# Mutational analysis of a minibinder modelled against YgiN

The starting design was a 75-residue minibinder that laid four strands and part of a helix against the quinol monooxygenase YgiN from Cytophagales. Structures and binding changes alike were computed, not measured, and reflect a model's assessment of each interface.

Target sequence: MKTVKVTYKVSSNFAVQNMDNIKAFIEDIKKMNDPAIRYVSYLGSDKQTFTHIASFENDEAQKRFLSLPSFKSFQVKRDESGLEIGQDIDELSLVAATYKLFD

Starting binder sequence: DIQIEIRLPDLWLLIDIIRDEEGHPVYSFFLRAEIRGRVYIYDWAPRDKKNDISFPEAFRDFLERFRESVERKSQ

Predicted starting complex, target first:
């Protein structure tokens, strides 16, 4: 199991578009119906900072996610918007949870 | 579309060559590297076809961005 945290800050005028782009690739993840992928995106209180938490049961699940055209389209649009703070990607170790991430 | 995968014990590199709607190649790179027990991840987004970047230029930029990311995070 691998968990990654992605954090970045968009300009204020791109935030709504970025949310719509996120919703689009999340819909594609839902259509995959892949039990090995858990994905959530959060908007910070400044309404510009996004934090994504993604967990993959194995590398094959992560590779399937990375290959989604809608995810790649989201990345192009986000990066071309002129990020105020560039993306930071950190690999996380699970300490504890009140629910099972994977069975 | 073409994906090149390099997998070693402490390195996982994915190179994607994608064709846009007009048939132009665009590139993306994903790297997970473990260096002295620390994990570094970089996901280099595809470029818009308007920027017309070659593969060597894209790959060079990707490596430079990764190096900078490692330097920022190293203790």
């Amino acid at each position: 199991m691998k968990t990654v945290k992605v954090t970045y800050k968009v300009s204020s005028n791109f935030a709504v578009q970025n949310m719509d782009n996120i919703k689009a690739f999340i819909e594609d993840i839902k259509k995959m119906n892949d039990p090995a992928i858990r994905y959530v995106s959060y908007l910070g209180s400044d309404k510009q900072t996004f934090t994504h938490i993604a967990s993959f049961e194995n590398d094959e699940a992560q590779k399937r996610f990375l290959s989604l055209p809608s995810f790649k389209s989201f990345q192009v649009k986000r990066d071309e918007s002129g990020l105020e703070i560039g993306q930071d990607i950190d690999e996380l170790s699970l300490v504890a949870a009140t629910y099972k991430l994977f069975d | 579309d073409i994906q090149i995968e390099i997998r070693l014990p402490d390195l996982w590199l994915l190179i994607d060559i994608i064709r846009d709607e007009e048939g132009h190649p665009v590139y993306s790179f994903f790297l997970r590297a473990e260096i002295r027990g620390r994990v570094y991840i970089y996901d280099w987004a595809p470029r818009d076809k308007k920027n017309d970047i070659s593969f060597p230029e894209a790959f060079r930029d990707f490596l430079e961005r990764f190096r900078e990311s490692v330097e920022r995070k190293s203790q």

Binder Trp12, Leu14 and Phe30 packed against a helical patch comprising target Asp59, Gln62, Lys63 and Leu66, while binder Glu5, Arg7 and Asp16 formed salt bridges with target Lys63, Asp59 and Lys72, respectively. The binder's fourth strand ran past target Gln75 and Val76 and alongside target residues 87 to 91, where binder Lys73 also paired with Asp88.

## p.Trp12Phe and p.Lys73Arg

The p.Trp12Phe and p.Lys73Arg variant was expected to bind more weakly than the starting design. On the binder's second strand, tryptophan had covered target Asp59, Gln62 and Lys63, whereas the smaller phenylalanine reached only Lys63. The helical Arg73 kept the salt bridge to target Asp88 and added one to Asp90, but lost a hydrogen bond to the Ile89 backbone.

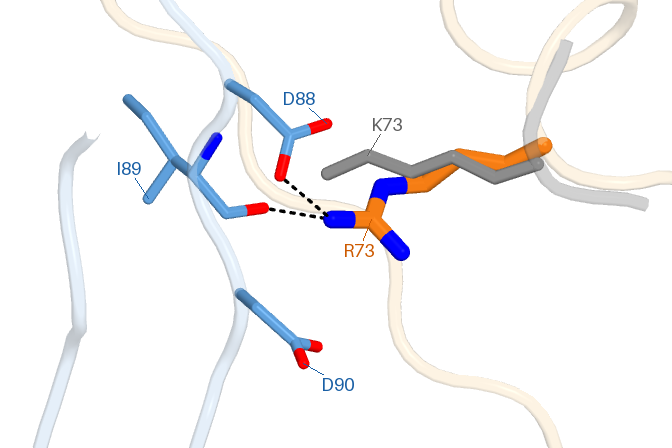
Binder p.Lys73Arg beside target Asp88, Ile89 and Asp90, with the old side chain gray, the new one orange and target residues blue. The close-ups each come from a single predicted structure, whose polar contacts are dashed; a bond that most other predictions lack is treated as absent in the text.

## p.Glu64Arg

With p.Glu64Arg, the modelled interface bound about as well as before. Neither side chain at this helical position made steady contact with the target, which probably explains the indifference to charge reversal.

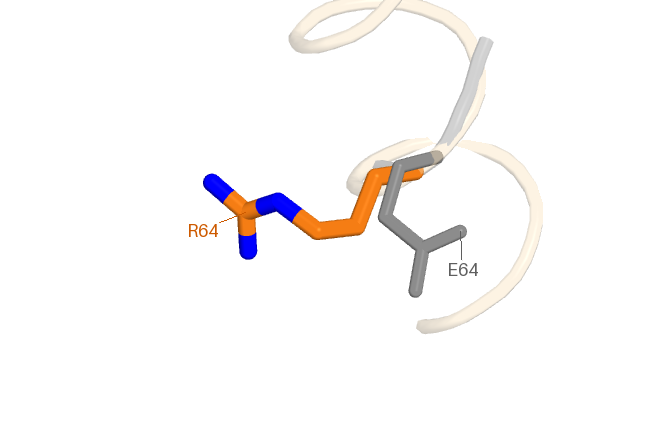
Binder p.Glu64Arg, with no target residue near enough to show.

## p.Phe30Tyr and p.Lys49Arg

For p.Phe30Tyr with p.Lys49Arg, the predicted strength of binding grew, making this the best design so far. Tyr30, on the third strand, still packed against target Leu66 and added packing and a hydrogen bond with Gln62. Loop position 49 had no persistent target contact with either residue, but the two mutations' contributions could not be separated.

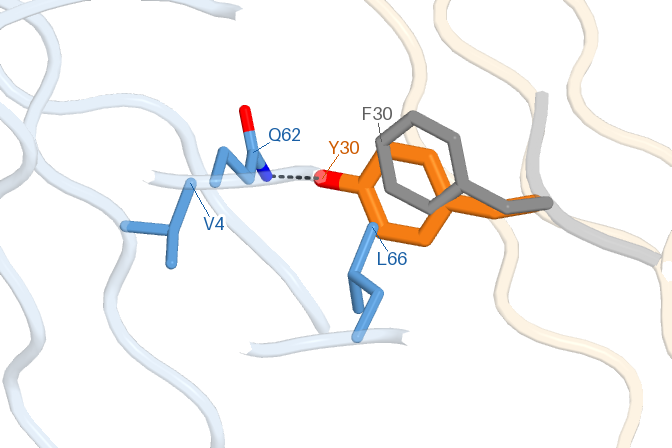
Binder p.Phe30Tyr with target Val4, Gln62 and Leu66.

## p.Asp43Ser

Prediction placed p.Asp43Ser below the best design so far. Like aspartate, this fourth-strand serine hydrogen-bonded to target Gln75 and, through the backbone, to Gln87. Nearby binder Ala45 and Pro46 lost packing on target Gln75 and Val76, but other contacts formed, so the cause remained unclear.

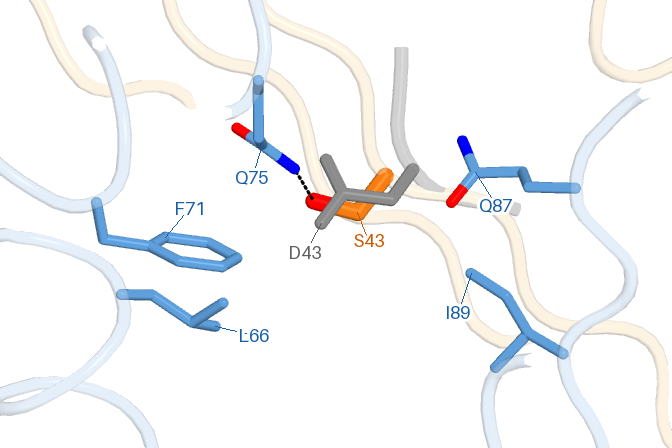
Binder p.Asp43Ser with target Leu66, Phe71, Gln75, Gln87 and Ile89.

## p.Pro46Val

The p.Pro46Val variant was expected to bind far more strongly and became the best design so far. Valine only grazed target Val76, against which proline had packed, but binder Tyr42 gained packing on target Gln87 and Ile89, and binder Ser28 on target Lys72. Valine suits strands and restores the backbone NH that proline lacks, so the fourth strand may have settled better against the target.

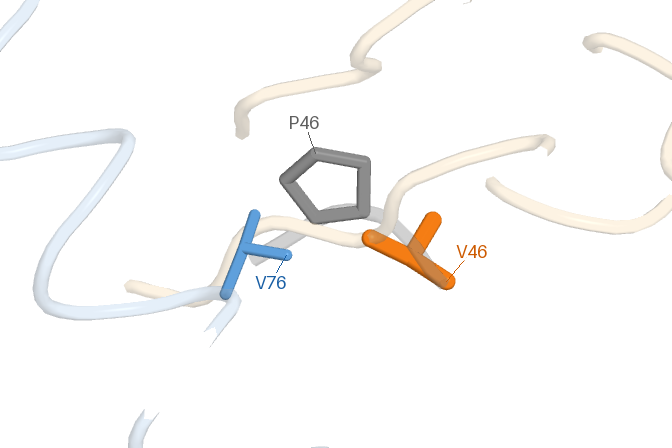
Binder p.Pro46Val beside target Val76.

## p.Arg32Asn

With p.Arg32Asn, the modelled interface bound much like that of the best design so far. This third-strand mutation removed both a salt bridge to target Glu91 and a close approach to the positive target Lys2, effects that may have cancelled.

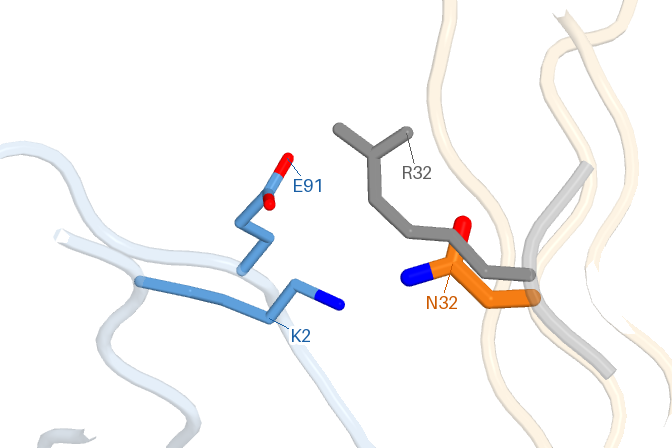
Binder p.Arg32Asn with target Lys2 and Glu91.

## p.Val26Leu and p.Tyr42Ser

For p.Val26Leu with p.Tyr42Ser, the predicted strength of binding held steady. On the third strand, the longer leucine packed against target Lys72 and Val76, where valine had only brushed Val76. On the fourth, serine gave up tyrosine's packing on target Gln87 and Ile89, so a gain may have offset a loss.

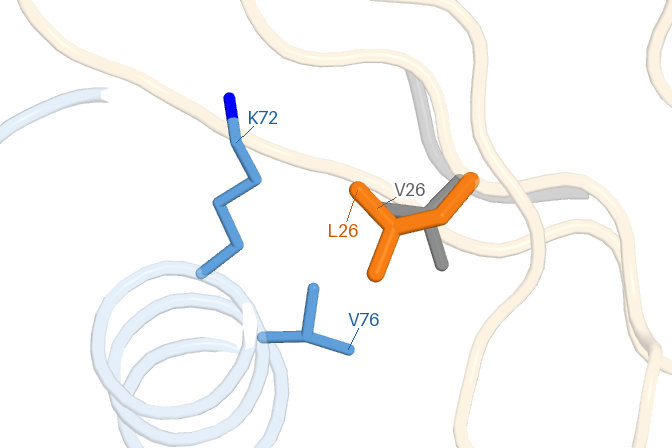
Binder p.Val26Leu with target Lys72 and Val76.

## p.Glu5Asp and p.Tyr30Phe

Prediction placed p.Glu5Asp with p.Tyr30Phe above the best design so far, which it replaced. The shorter Asp5 kept the first strand's salt bridge to target Lys63, and Phe30 packed on target Gln62 and Leu66 without tyrosine's hydrogen bond. Binder Gln3 gained a hydrogen bond to target Ser67, and binder Arg7 switched from target Asp59 to Glu60, approaching Lys63. The first strand may have fitted better, although neither mutation was isolated.

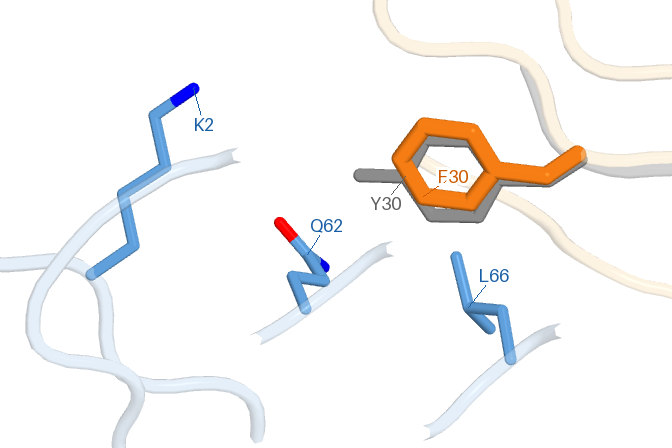
Binder p.Tyr30Phe with target Lys2, Gln62 and Leu66.

## p.Arg32Glu

Binding of p.Arg32Glu was expected to be on par with the best design so far. Glutamate formed a salt bridge with target Lys2 but lay near the acidic Asp59 and Glu91. In this mixed environment, either charge apparently met both attraction and repulsion.

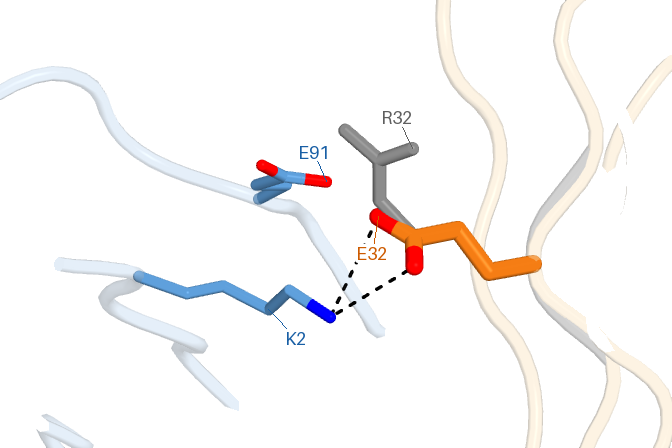
Binder p.Arg32Glu with target Lys2 and Glu91.

## p.Ala45Met

With p.Ala45Met, the modelled interface bound far worse than that of the best design so far. This fourth-strand alanine had packed on target Gln75 alone, while methionine also reached Lys72 and Val76. However, binder Ile18 lost its packing on target Pro69 and Lys72, suggesting that the added bulk displaced neighbouring parts of the sheet.

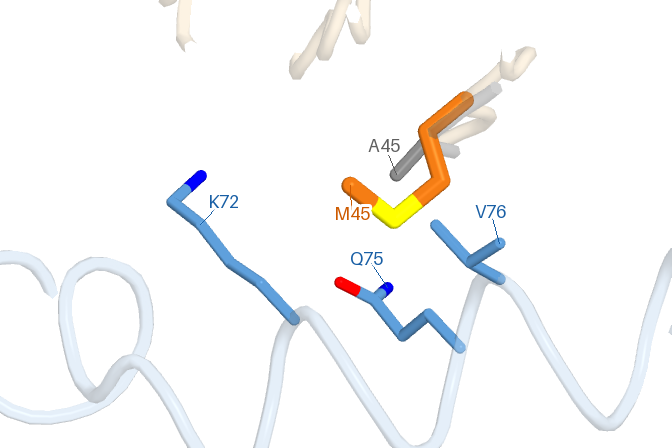
Binder p.Ala45Met with target Lys72, Gln75 and Val76.

## p.Asp16Glu and p.Phe30Tyr

For p.Asp16Glu with p.Phe30Tyr, the predicted strength of binding shrank. The longer Glu16, on the second strand, exchanged aspartate's packing and salt bridge with target Lys72 for a hydrogen bond to Ser67. Tyr30 added hydrogen bonds to target Lys2 and Gln62. Because tyrosine had featured in an earlier improvement, the lost salt bridge was a plausible but unproven cause.

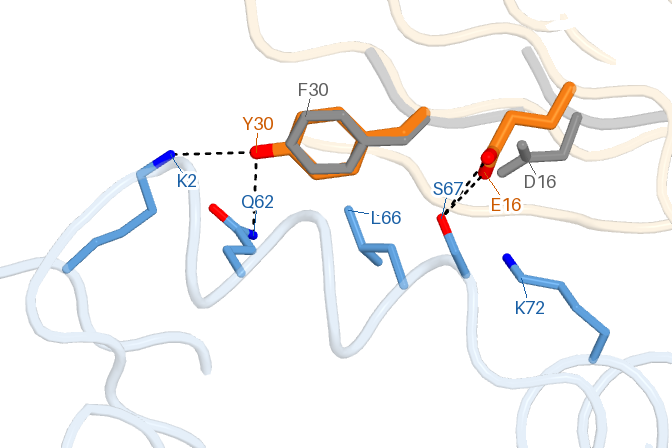
Binder p.Phe30Tyr and p.Asp16Glu with target Lys2, Gln62, Leu66, Ser67 and Lys72.

## p.Val26Ile

Prediction placed p.Val26Ile level with the best design so far. Isoleucine turned a glancing contact with target Val76 into packing, but this extra hydrophobic contact appeared to matter little.

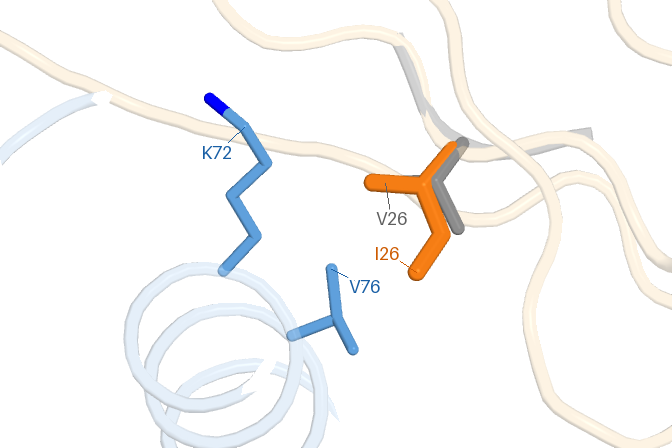
Binder p.Val26Ile with target Lys72 and Val76.

## p.Trp12Tyr and p.Lys73Tyr

The p.Trp12Tyr and p.Lys73Tyr variant was expected to bind more weakly than the best design so far. Tyr12 kept only slight contact with target Lys63, leaving Asp59 and Gln62. Tyr73 packed along target residues 88 to 90 and hydrogen-bonded to Asp88, but lacked the charge for a salt bridge. Either loss could have contributed.

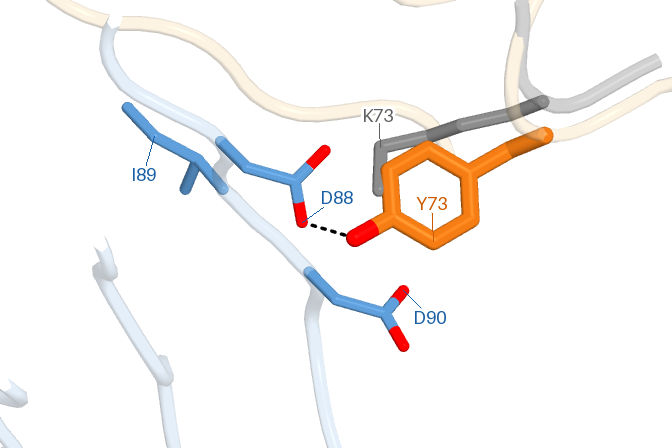
Binder p.Lys73Tyr with target Asp88, Ile89 and Asp90.

## p.Asp43Gly and p.Ala45Asn

With p.Asp43Gly and p.Ala45Asn, the modelled interface bound worse. Gly43 kept the backbone hydrogen bond to target Gln87 but lost the bond to Gln75, while Asn45 hydrogen-bonded to Gln75 and packed on Val76. Binder Ile18 again left target Pro69. Both crowding at position 45 and glycine's flexibility within a strand were possible explanations.

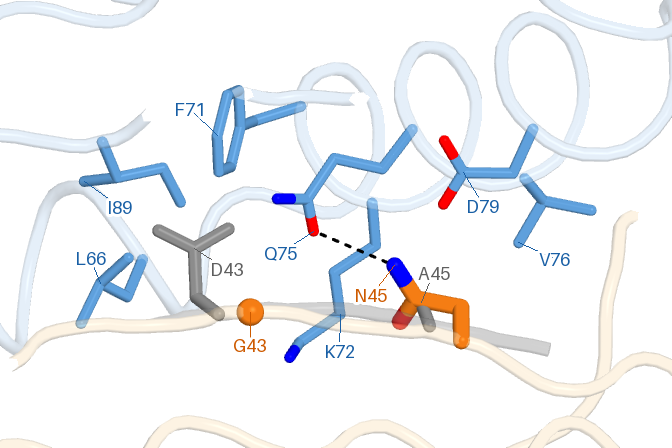
Binder p.Ala45Asn and p.Asp43Gly with target Leu66, Phe71, Lys72, Gln75, Val76, Asp79 and Ile89.

## p.Ile18Asp and p.Arg47Tyr

For p.Ile18Asp with p.Arg47Tyr, the predicted strength of binding fell. Second-strand Asp18 traded packing on target Pro69 and Lys72 for a salt bridge to Lys72, which lost its hydrogen bond with binder Ser28. Fourth-strand Tyr47 packed on target Ser73 and Val76 but forfeited arginine's salt bridge to Glu80. The new contacts apparently did not compensate.

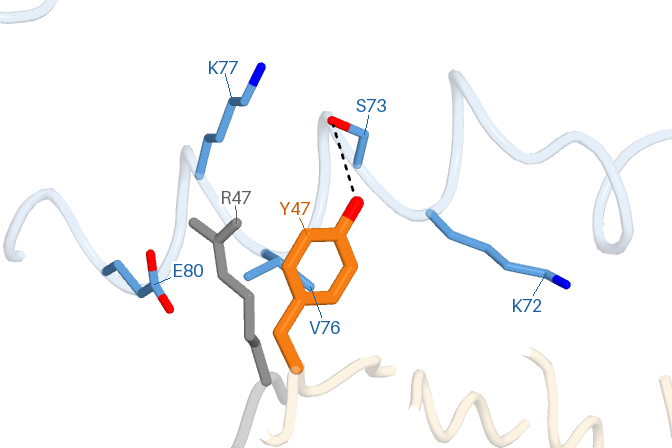
Binder p.Arg47Tyr with target Lys72, Ser73, Val76, Lys77 and Glu80.

## p.Lys73Arg

Prediction placed p.Lys73Arg alone level with the best design so far. Arginine again bridged target Asp88 and Asp90 while losing the Ile89 backbone bond. This tolerance pointed to p.Trp12Phe as the likelier liability in the first variant, although the background had changed.

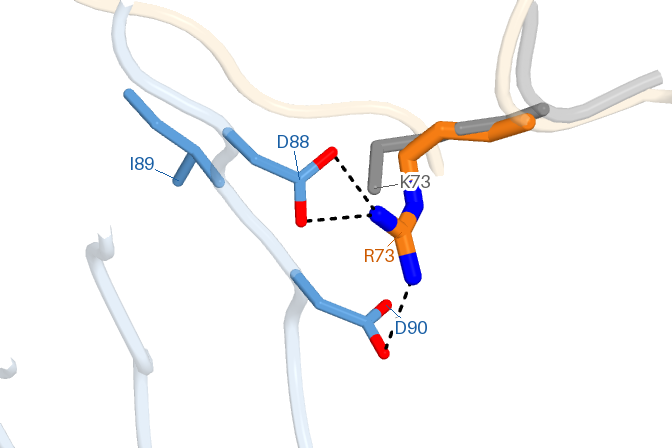
Binder p.Lys73Arg with target Asp88, Ile89 and Asp90.

## p.Arg72Lys

Binding of p.Arg72Lys was expected to match the best design so far. The binder's helical arginine had only skimmed target Gln87, and lysine kept the charge without lasting contact, so little was probably at stake.

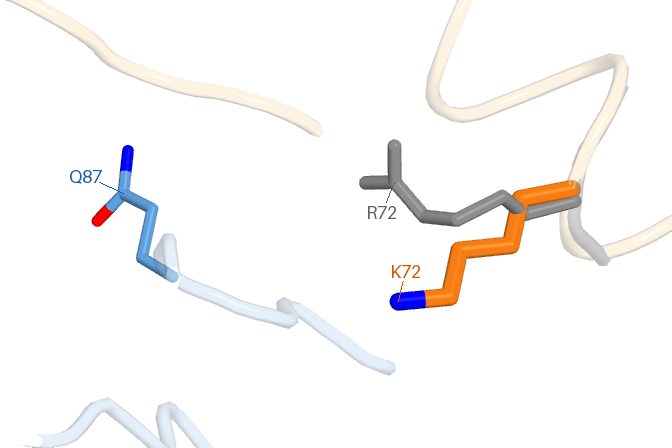
Binder p.Arg72Lys near target Gln87.

## p.Arg32Gln

With p.Arg32Gln, the modelled interface bound essentially no differently. Glutamine hydrogen-bonded to target Lys2, removing the like-charge pairing along with the Glu91 salt bridge, again suggesting an even trade.

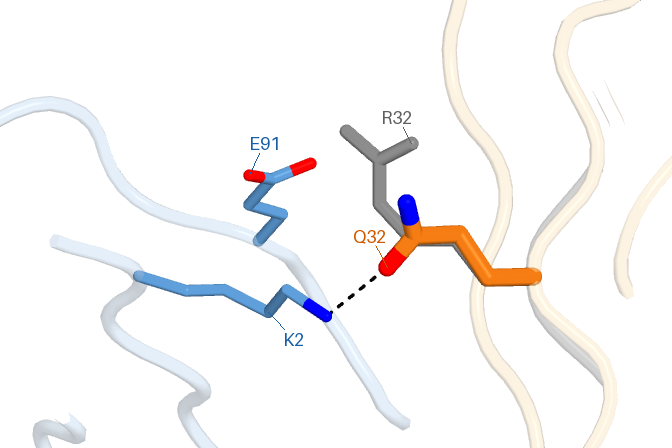
Binder p.Arg32Gln with target Lys2 and Glu91.

## The resulting design and the target's preferences

The best design overall carried p.Glu5Asp, p.Pro46Val and p.Lys49Arg, with position 30 restored to phenylalanine. It was predicted to bind far better than the starting design, with a confidently modelled interface in which binder Arg49 now paired with target Glu80.

Final binder sequence: DIQIDIRLPDLWLLIDIIRDEEGHPVYSFFLRAEIRGRVYIYDWAVRDRKNDISFPEAFRDFLERFRESVERKSQ

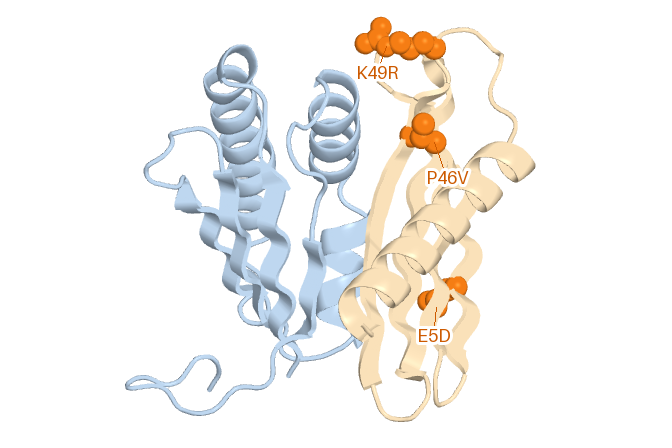
The final complex, with the target pale blue, the binder pale orange and side chains differing from the start as orange spheres.

The predictions favoured large aromatic residues over target Asp59, Gln62, Lys63 and Leu66, namely tryptophan at binder position 12 and a ring at 30. Acidic residues at 5 and 16 met target Lys63 and Lys72, Ile18 covered target Pro69, and basic residues at 47 and 73 met target Glu80 and Asp88, although much of this evidence came from paired mutations. Positions 26, 32, 64 and 72 tolerated the substitutions tried.

The clearest preferences lay on the binder's fourth strand, facing target Gln75 and Val76, where the predictions favoured aspartate at 43, a small alanine at 45 and valine at 46. They argued against proline at 46, bulk at 45 and smaller rings at 12, and against assuming that extra contacts alone make a better design.